The binder covers an acidic patch on Loki profilin-2, a protein from Lokiarchaeum sp. The patch takes in one face of the N-terminal helix, the loop after it, and a neighboring strand that runs into another loop. Its carboxylates sit alongside a few hydrophobic side chains and stretches of accessible backbone.

Target sequence: MSEKIEGIIDDLLNVEENADAIAIIGKDGQIVTQTENWNVSNDLEIINELLNEKLALGEKGITSLSIQGIKYMIVENTEERKIGTNITGKGHVLICPIPIGGPGALIAYVNPRAGPRDLLFNVQEYAKKLINLI

The binder is a nanobody, and it starts as: EVQLVESGGRLVRTGGSLRLSCAASGLIFSHYSMSWFRQAPGKEREVVADIIYDGSETWHADFVKGRFTISRDNAKNTVYLQMNSLKPEDTAVYYCARRSPLRGSREYHWGQGTQVTVSS

Predicted complex (target, then binder):
């Protein structure tokens, strides 16, 4: 089980140069795994609130979150993806709920030189591979 | 496929210096922390030094501290081990290793090794 998940994450890290760190949130809202260069454990409450909110069409929902002390303003918030950007150039987060709408997720840190939407194809494709593993 | 190729191992005299190199391919090198290990005849492989993915933190085993320095050049996909004040007990095959990117994983991808021999 964990070897399959590790292999999927390793492959993502080797095809997507702008995804510098990964965390996987399971259906129970707990960390399944995360890369050693990131620790989202102290931020699980806001992450789970974001993943579990139910929004009517047109509602904004949660507008920001902090991960490891960096604040991200949420610039896209749908059931398929959530994107946060730090307005002082400290990067972005791309959240792909697993399944669509949650409650799990693949969360990627996106380095500040990249546009987070440019990673969507790779990150969403690899998130799909995790659906039956988390 | 990840490939790690060590080079630079040779015979040196006690007190000498040597620089090992490890060229990496088949990965986005800047995503991975790297290690040097060594294995002396009849002994288990042991970690010598570690360097995190961006090079900002290093660790060295006590038996080499002050004598060996790990470094990396991410533009060249290369990790180095500078070895100074070499002793006969440093004689070993030295291995480059790519660490698993996942927290708590003990998996490594190993290079072929390079022989270092320190004569008295």
């Amino acid at each position: 089980m964990s070897e399959k998940i590790e292999g999927i994450i390793d492959d993502l890290l080797n095809v997507e140069e702008n995804a510098d760190a990964i965390a996987i949130i399971g259906k129970d809202g707990q960390i399944v795994t995360q890369t050693e260069n990131w620790n989202v454990s102290n931020d699980l409450e806001i992450i789970n609130e974001l993943l579990n909110e139910k929004l009517a069409l047109g509602e904004k929902g949660i507008t920001s979150l902090s991960i490891q002390g960096i604040k991200y303003m949420i610039v896209e918030n749908t059931e398929e993806r959530k994107i946060g950007t730090n307005i002082t150039g400290k990067g972005h987060v791309l959240i792909c709920p697993i399944p669509i709408g949650g409650p799990g997720a693949l969360i990627a840190y996106v380095n500040p030189r990249a546009g987070p939407r440019d990673l969507l194809f790779n990150v969403q494709e690899y998130a799909k591979k995790l659906i039956n593993l988390i | 496929e990840v490939q790690l190729v060590e080079s630079g191992g040779r015979l040196v005299r006690t007190g000498g210096s040597l620089r090992l190199s490890c060229a990496a391919s088949g990965l986005i090198f800047s995503h991975y922390s790297m290690s040097w290990f060594r294995q002396a005849p009849g002994k288990e492989r042991e970690v010598v030094a570690d360097i995190i993915y961006d090079g900002s933190e290093t660790w060295h085993a006590d038996f080499v501290k002050g004598r060996f320095t790990i470094s990396r050049d991410n533009a060249k996909n290369t990790v180095y081990l500078q070895m100074n004040s070499l002793k006969p007990e440093d004689t070993a095959v030295y291995y480059c290793a790519r660490r698993s990117p996942l927290r708590g994983s003990r998996e490594y991808h190993w290079g072929q090794g390079t022989q270092v021999t320190v004569s008295s």

Numbering runs sequentially along each chain, with no antibody scheme. All structures and binding changes here are computational predictions, not experimental observations.

At the start, the binder's CDR1 loop meets the end of the target helix, CDR2 touches target N37, and CDR3 spans the helix and the target segment from T33 to W38. Each round makes substitutions in the parent, the best design so far, and is judged against it.

## Round 1: I28V and H31K

Together, I28V and H31K in CDR1 come out ahead in the prediction and are carried forward. Valine keeps isoleucine's contacts with target N14 and E17. Lysine gives up histidine's hydrogen bond to target D20, keeps those to the backbone of L13, E17 and A19, and adds the backbone of E16. A positive amine plausibly suits the carbonyls at a helix end, though this round cannot separate the substitutions.

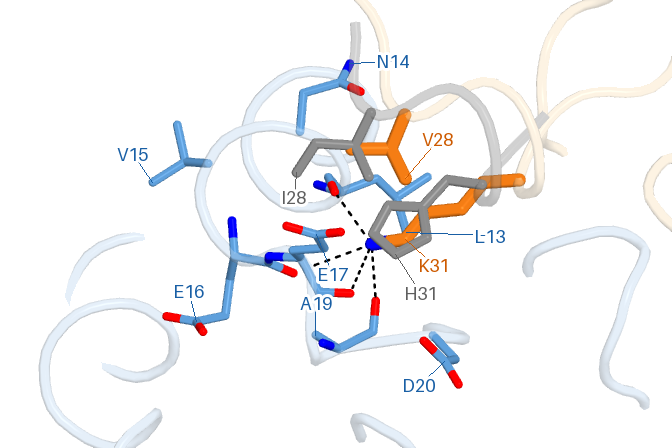
I28V and H31K near target L13, N14 and E17, with old side chains in gray, new ones in orange and target residues in blue. Only one of the repeated predictions is pictured each time, with dashes for its possible hydrogen bonds; the text counts only contacts that most of the models share.

## Round 2: R106E

R106E in CDR3 is expected to help slightly, and it joins the parent. Neither residue makes lasting contact with the target, so the contacts do not explain the gain.

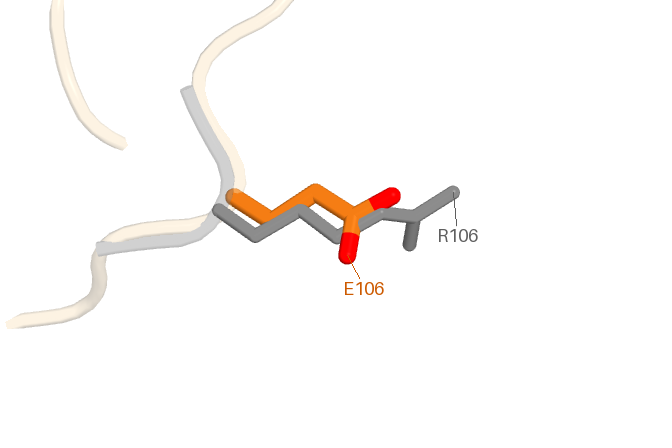
R106E, with no target residue close enough to draw.

## Round 3: V28H and P101N

Pairing V28H with P101N is computed to be strongly unfavorable. Histidine adds a hydrogen bond to the backbone of target N14. In CDR3, asparagine keeps proline's backbone bond to target E36 but loses the contact with L13. Losing proline's nonpolar, rigid ring is a plausible cause, although histidine may share the blame.

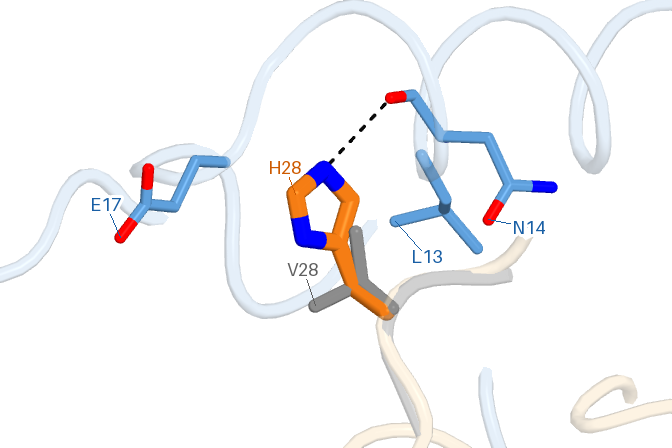
V28H beside target L13, N14 and E17.

## Round 4: S100R and R103N

S100R with R103N, both in CDR3, is expected to reduce affinity sharply. In the parent, S100 hydrogen-bonds to target E6, while R103 lies along target Q34, E36 and N39. The variant cannot be placed reliably on the target, so what becomes of these contacts is unknown.

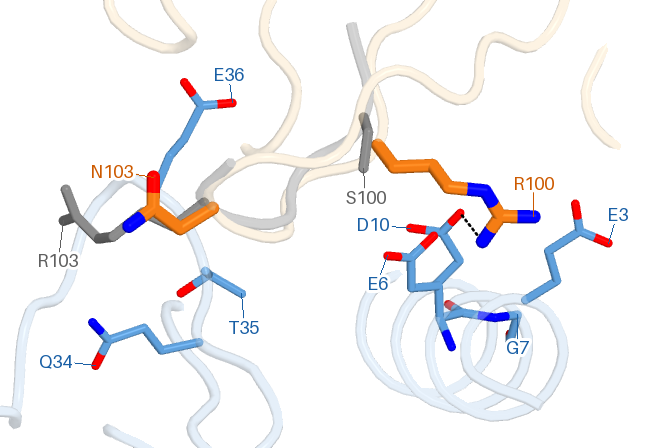
S100R and R103N with target E6, D10, Q34 and E36.

## Round 5: V28T

V28T comes out behind in the prediction. Threonine keeps the backbone hydrogen bond to target N14 but no longer rests against that residue, and binder K31 and Y32 lose some contacts too. Threonine is shaped like valine with a hydroxyl replacing a methyl, which suggests that nonpolar character matters here.

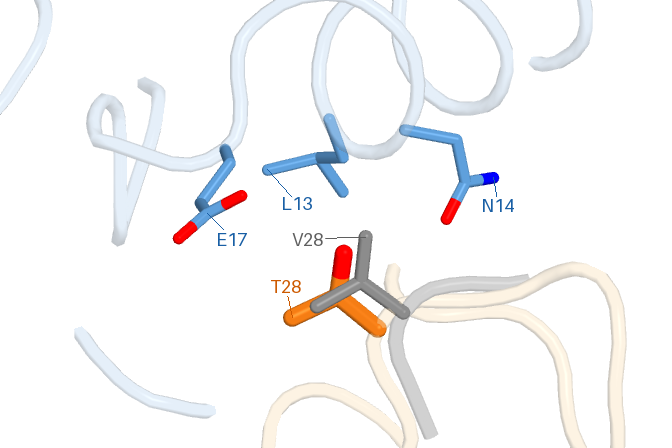
V28T next to target L13, N14 and E17.

## Round 6: P101Y

P101Y is expected to hurt badly. Proline sits against target L13 and shares a backbone hydrogen bond with E36, whereas the tyrosine variant has no dependable binding geometry. The large ring may not fit, or CDR3 may need proline to hold its shape.

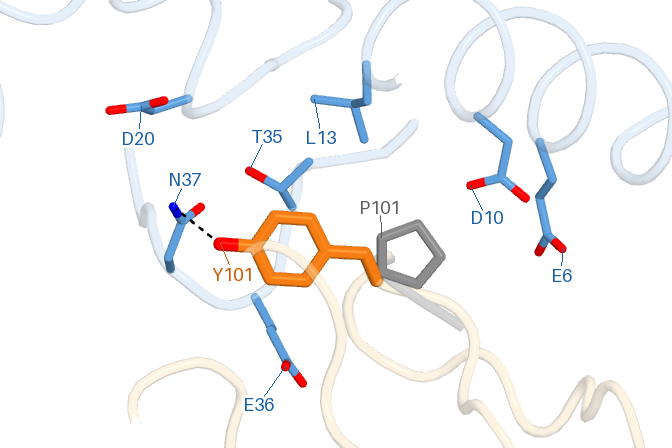
P101Y among target D10, L13 and E36.

## Round 7: K31H and S100K

K31H combined with S100K comes out far behind in the prediction. The pair removes the lysine that bonds to target backbone at the helix end and the serine that bonds to target E6. The resulting placement is too uncertain to read. Histidine was compatible with the starting complex, so suspicion leans toward S100K.

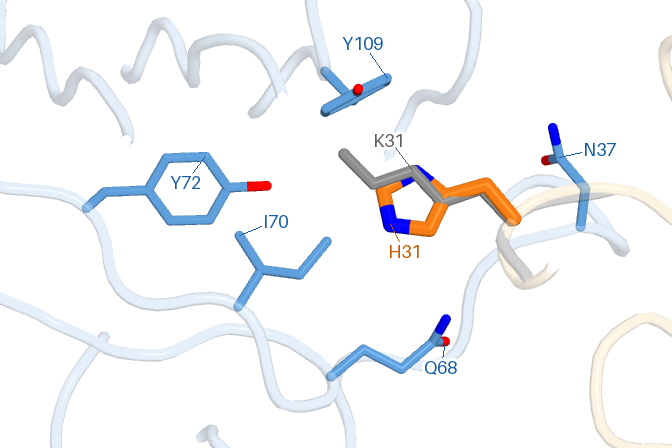
K31H, with the old binder laid onto the new pose, near target N37, Q68, Y72 and Y109.

## Round 8: L102F

L102F in CDR3 is expected to enhance affinity slightly, and this design becomes the parent. Leucine lies between helix and strand, against target E6, I9 and T35. Phenylalanine keeps those contacts and also reaches target D10, as binder P101 now does. The flat ring probably fills the site a little better.

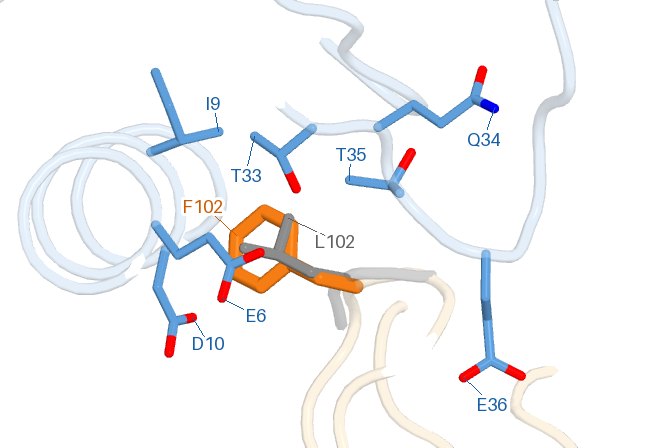
L102F amid target E6, I9, D10 and T35.

## Round 9: S33Y

S33Y in CDR1 is computed to be highly unfavorable. Serine only grazes target E36, and tyrosine makes fuller contact. Meanwhile, binder K31, Y32 and Y53 lose their packing against target L13, D10 and N37, respectively. The added bulk may lever its neighbors out of position.

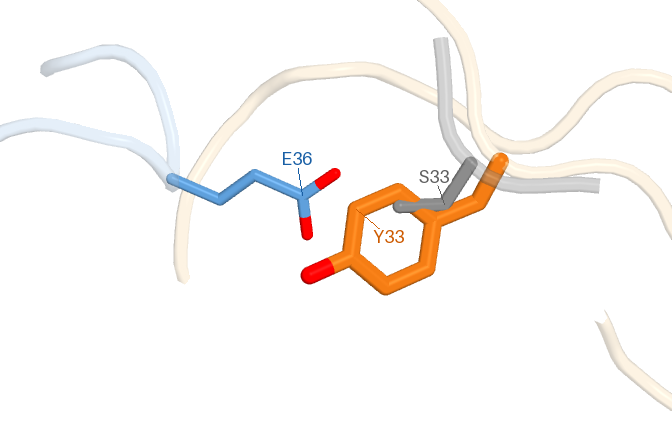
S33Y beside target E36.

## Round 10: V28I and F102L

V28I and F102L, both returns to starting residues, are together expected to hurt. Isoleucine makes the same contacts as valine. Leucine picks up target T33 but loses D10, as does binder P101. Binder S100 and S105 gain hydrogen bonds to target E6, apparently without making up the difference. This agrees with round 8.

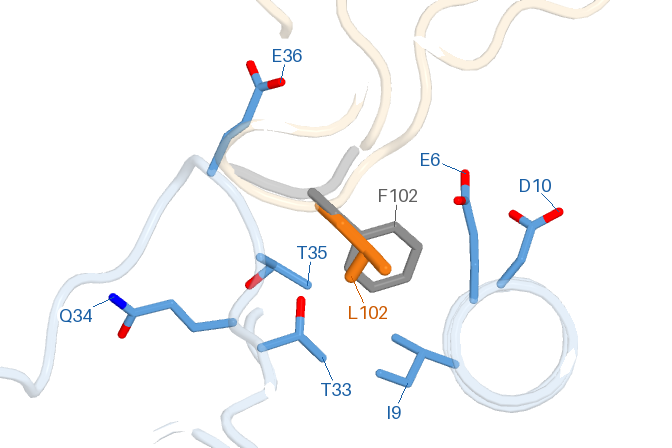
F102L with target E6, I9, D10 and T33.

## Round 11: F102N

F102N is expected to reduce affinity greatly, and the variant settles into no convincing pose. A small polar amide is probably a poor replacement for a ring that covers target I9 and the nonpolar parts of E6, D10 and T35.

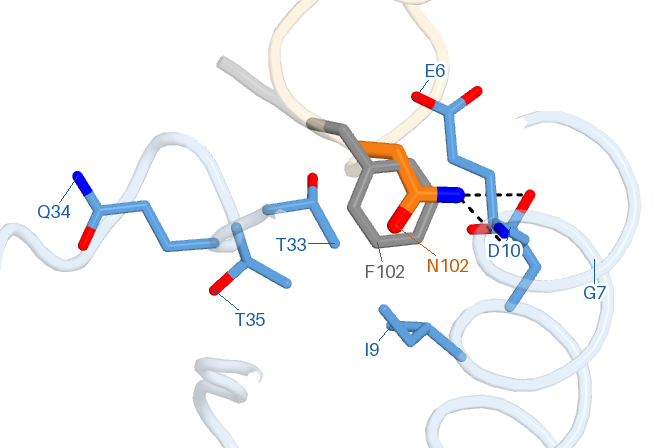
F102N near target E6, I9, D10 and T35.

## Round 12: V28Y and F102R

V28Y plus F102R comes out far behind in the prediction. Both replace nonpolar side chains that rest on the target helix, and the new contacts cannot be assigned with confidence. Arginine might seem a match for target E6 and D10, but it may be ill suited to lying against I9. The tyrosine could also contribute.

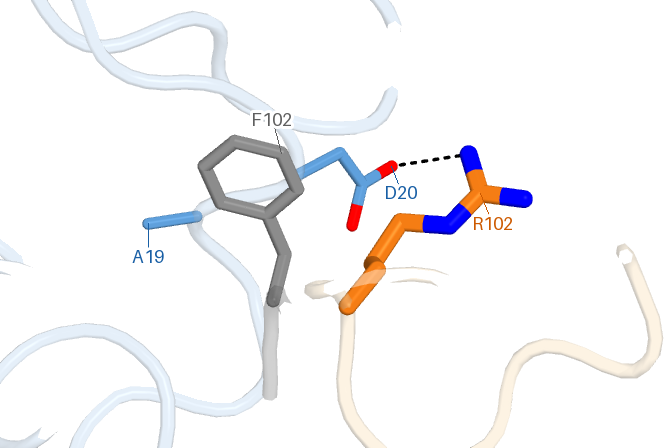
F102R, with the old binder laid onto the new pose, near target A19 and D20.

## Round 13: F102W

F102W is computed to be very unfavorable. Tryptophan still touches target E6 and I9 but trades D10 and T35 for I5 and T33, while binder Y32 loses its packing against target D10 and N14. The larger ring seems to sit differently and disturb the fit along the helix.

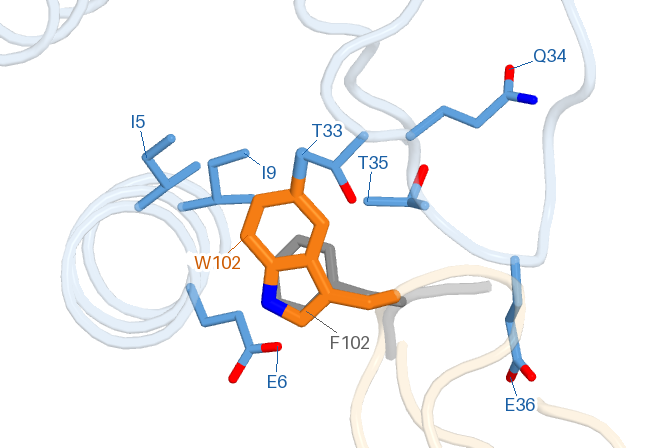
F102W among target I5, E6, I9 and T33.

## Round 14: Y32K and F102R

Y32K together with F102R is expected to hurt severely. The parent's Y32 both lies against and hydrogen-bonds to target D10 and N14, while its F102 covers target I9. Without these rings, no trustworthy complex emerges. Positive charge seems unable to stand in for their shape, even on an acidic surface.

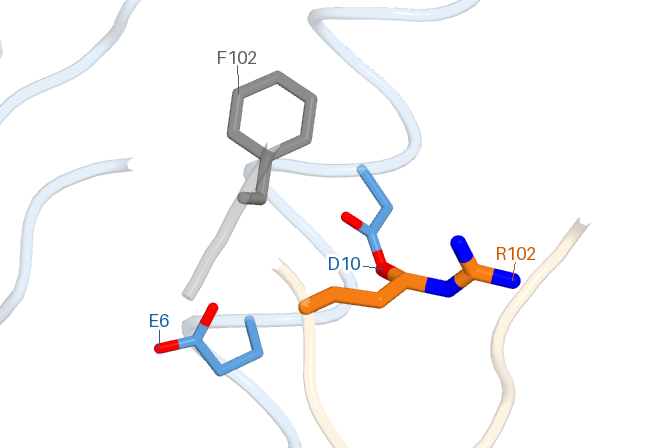
F102R, with the old binder laid onto the new pose, beside target E6 and D10.

## Round 15: V28I and R103L

V28I with R103L comes out about level in the prediction, so the parent stays. Isoleucine again matches valine's contacts. Leucine loses arginine's hydrogen bonds to the backbone of target E36 and W38, but keeps the backbone bond to Q34 and still lies along Q34, E36 and N39.

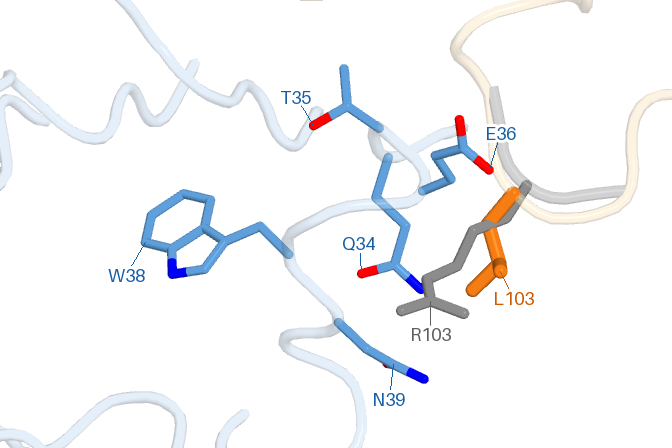
R103L with target Q34, E36, W38 and N39.

## Round 16: R103L

R103L alone is computed to be roughly neutral and is not kept. Leucine's contacts repeat those of round 15, suggesting that nonpolar contact can serve here without arginine's charged tip. The comparison also implies that valine and isoleucine are nearly interchangeable at binder position 28, making H31K the likelier source of the gain in round 1.

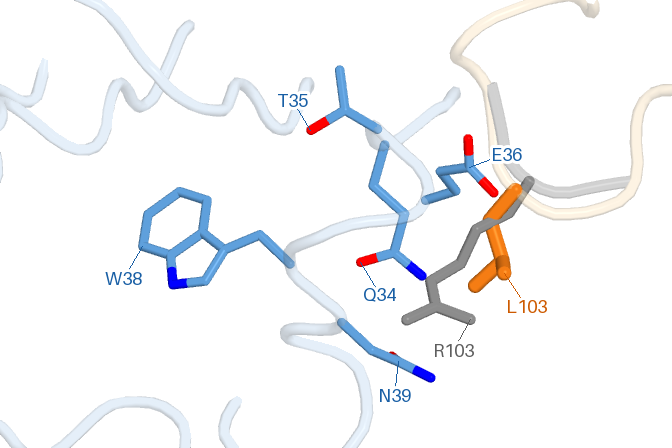
R103L alongside target Q34, E36 and N39.

## Round 17: K31F and Y32L

K31F and Y32L are jointly expected to reduce affinity steeply, and the binder's position becomes uncertain. Neither new side chain can form hydrogen bonds, so the likely cost is losing lysine's bonds to the target backbone and tyrosine's to target D10 and N14.

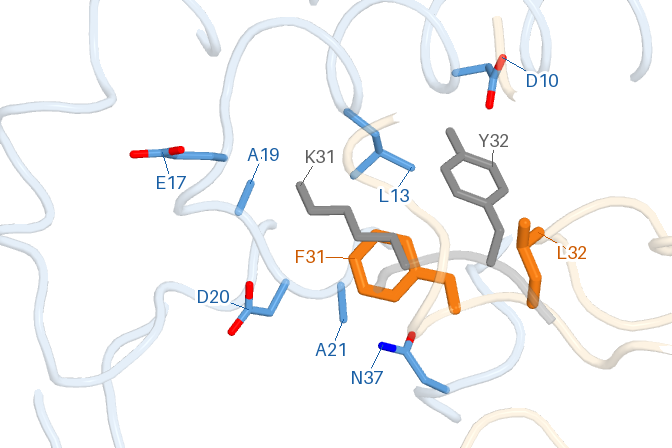
K31F and Y32L near target D10, L13, E17 and A19.

## Round 18: V28L and R103T

V28L with R103T is computed to be strongly unfavorable. Leucine preserves valine's contacts with target N14 and E17. Threonine holds the backbone bond to target Q34 but loses arginine's other contacts. It may be too short to lie along this surface, though an effect of V28L cannot be excluded.

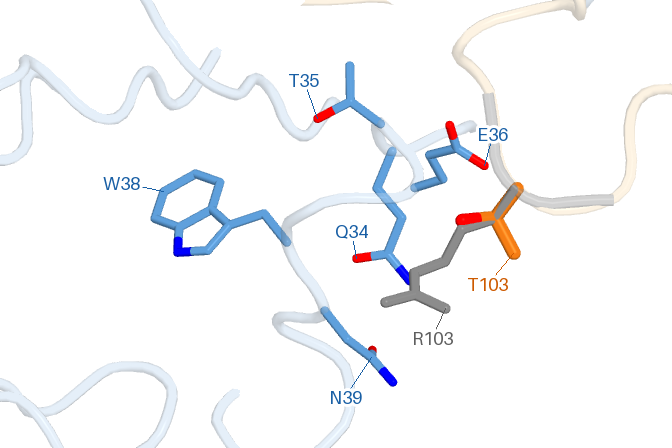
R103T beside target Q34, E36, W38 and N39.

## Round 19: R103N

R103N comes out behind in the prediction. Asparagine retains the backbone bond to target Q34 and still touches E36, but loses the packing against Q34 and N39 and the bonds to the E36 and W38 backbone. Leucine does without those bonds too, so the lost packing is the likelier cause. The larger drop in round 4 suggests that S100R carries its own cost.

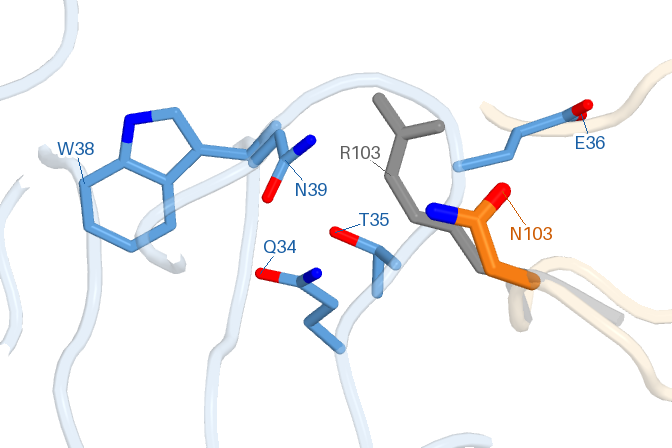
R103N with target Q34, E36, W38 and N39.

## The final design

The best design is the one from round 8, carrying I28V, H31K, L102F and R106E. It comes out far ahead of the start in the prediction, and its interface is modelled with confidence.

Final sequence: EVQLVESGGRLVRTGGSLRLSCAASGLVFSKYSMSWFRQAPGKEREVVADIIYDGSETWHADFVKGRFTISRDNAKNTVYLQMNSLKPEDTAVYYCARRSPFRGSEEYHWGQGTQVTVSS

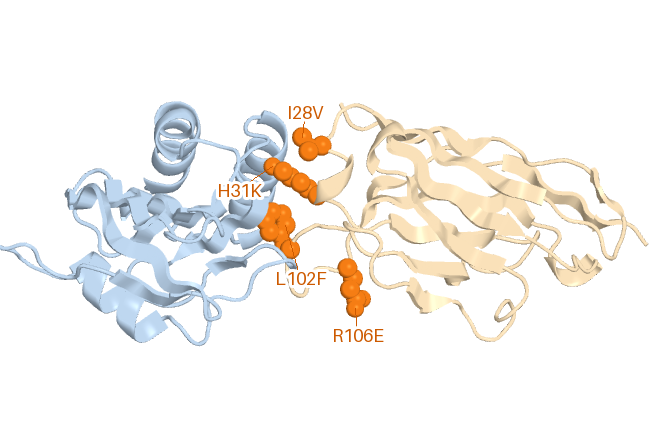
The final complex, with the target in pale blue, the binder in pale orange and side chains that differ from the start as orange spheres.

## What this target wants from a binder

In CDR1, the predictions favor valine or isoleucine at position 28, against target N14 and E17, and lysine at 31, bonding to backbone at the helix end. Tyrosine at 32 supplies both a ring and hydrogen bonds to target D10 and N14, though it is never varied alone. Position 33 does much better as serine than as bulky tyrosine.

In CDR3, they favor proline at 101 against target L13 and phenylalanine at 102 between helix and strand. Leucine is a near substitute at 102, while tryptophan appears too large and asparagine too small or polar. Position 103 calls for enough nonpolar surface to lie along target Q34, E36 and N39, which arginine and leucine both offer. Binder R98 forms a salt bridge with target D10, and Y53 in CDR2 touches target E36 and N37, but neither is tested.

The predictions argue against trading close-fitting side chains for short polar ones, and against adding positive charge simply because the target is acidic. Every design with a new lysine or arginine at 32, 100 or 102 falls far behind, although each carries a second substitution. The favored binder combines well-placed hydrogen bonds with nonpolar side chains sized to fit.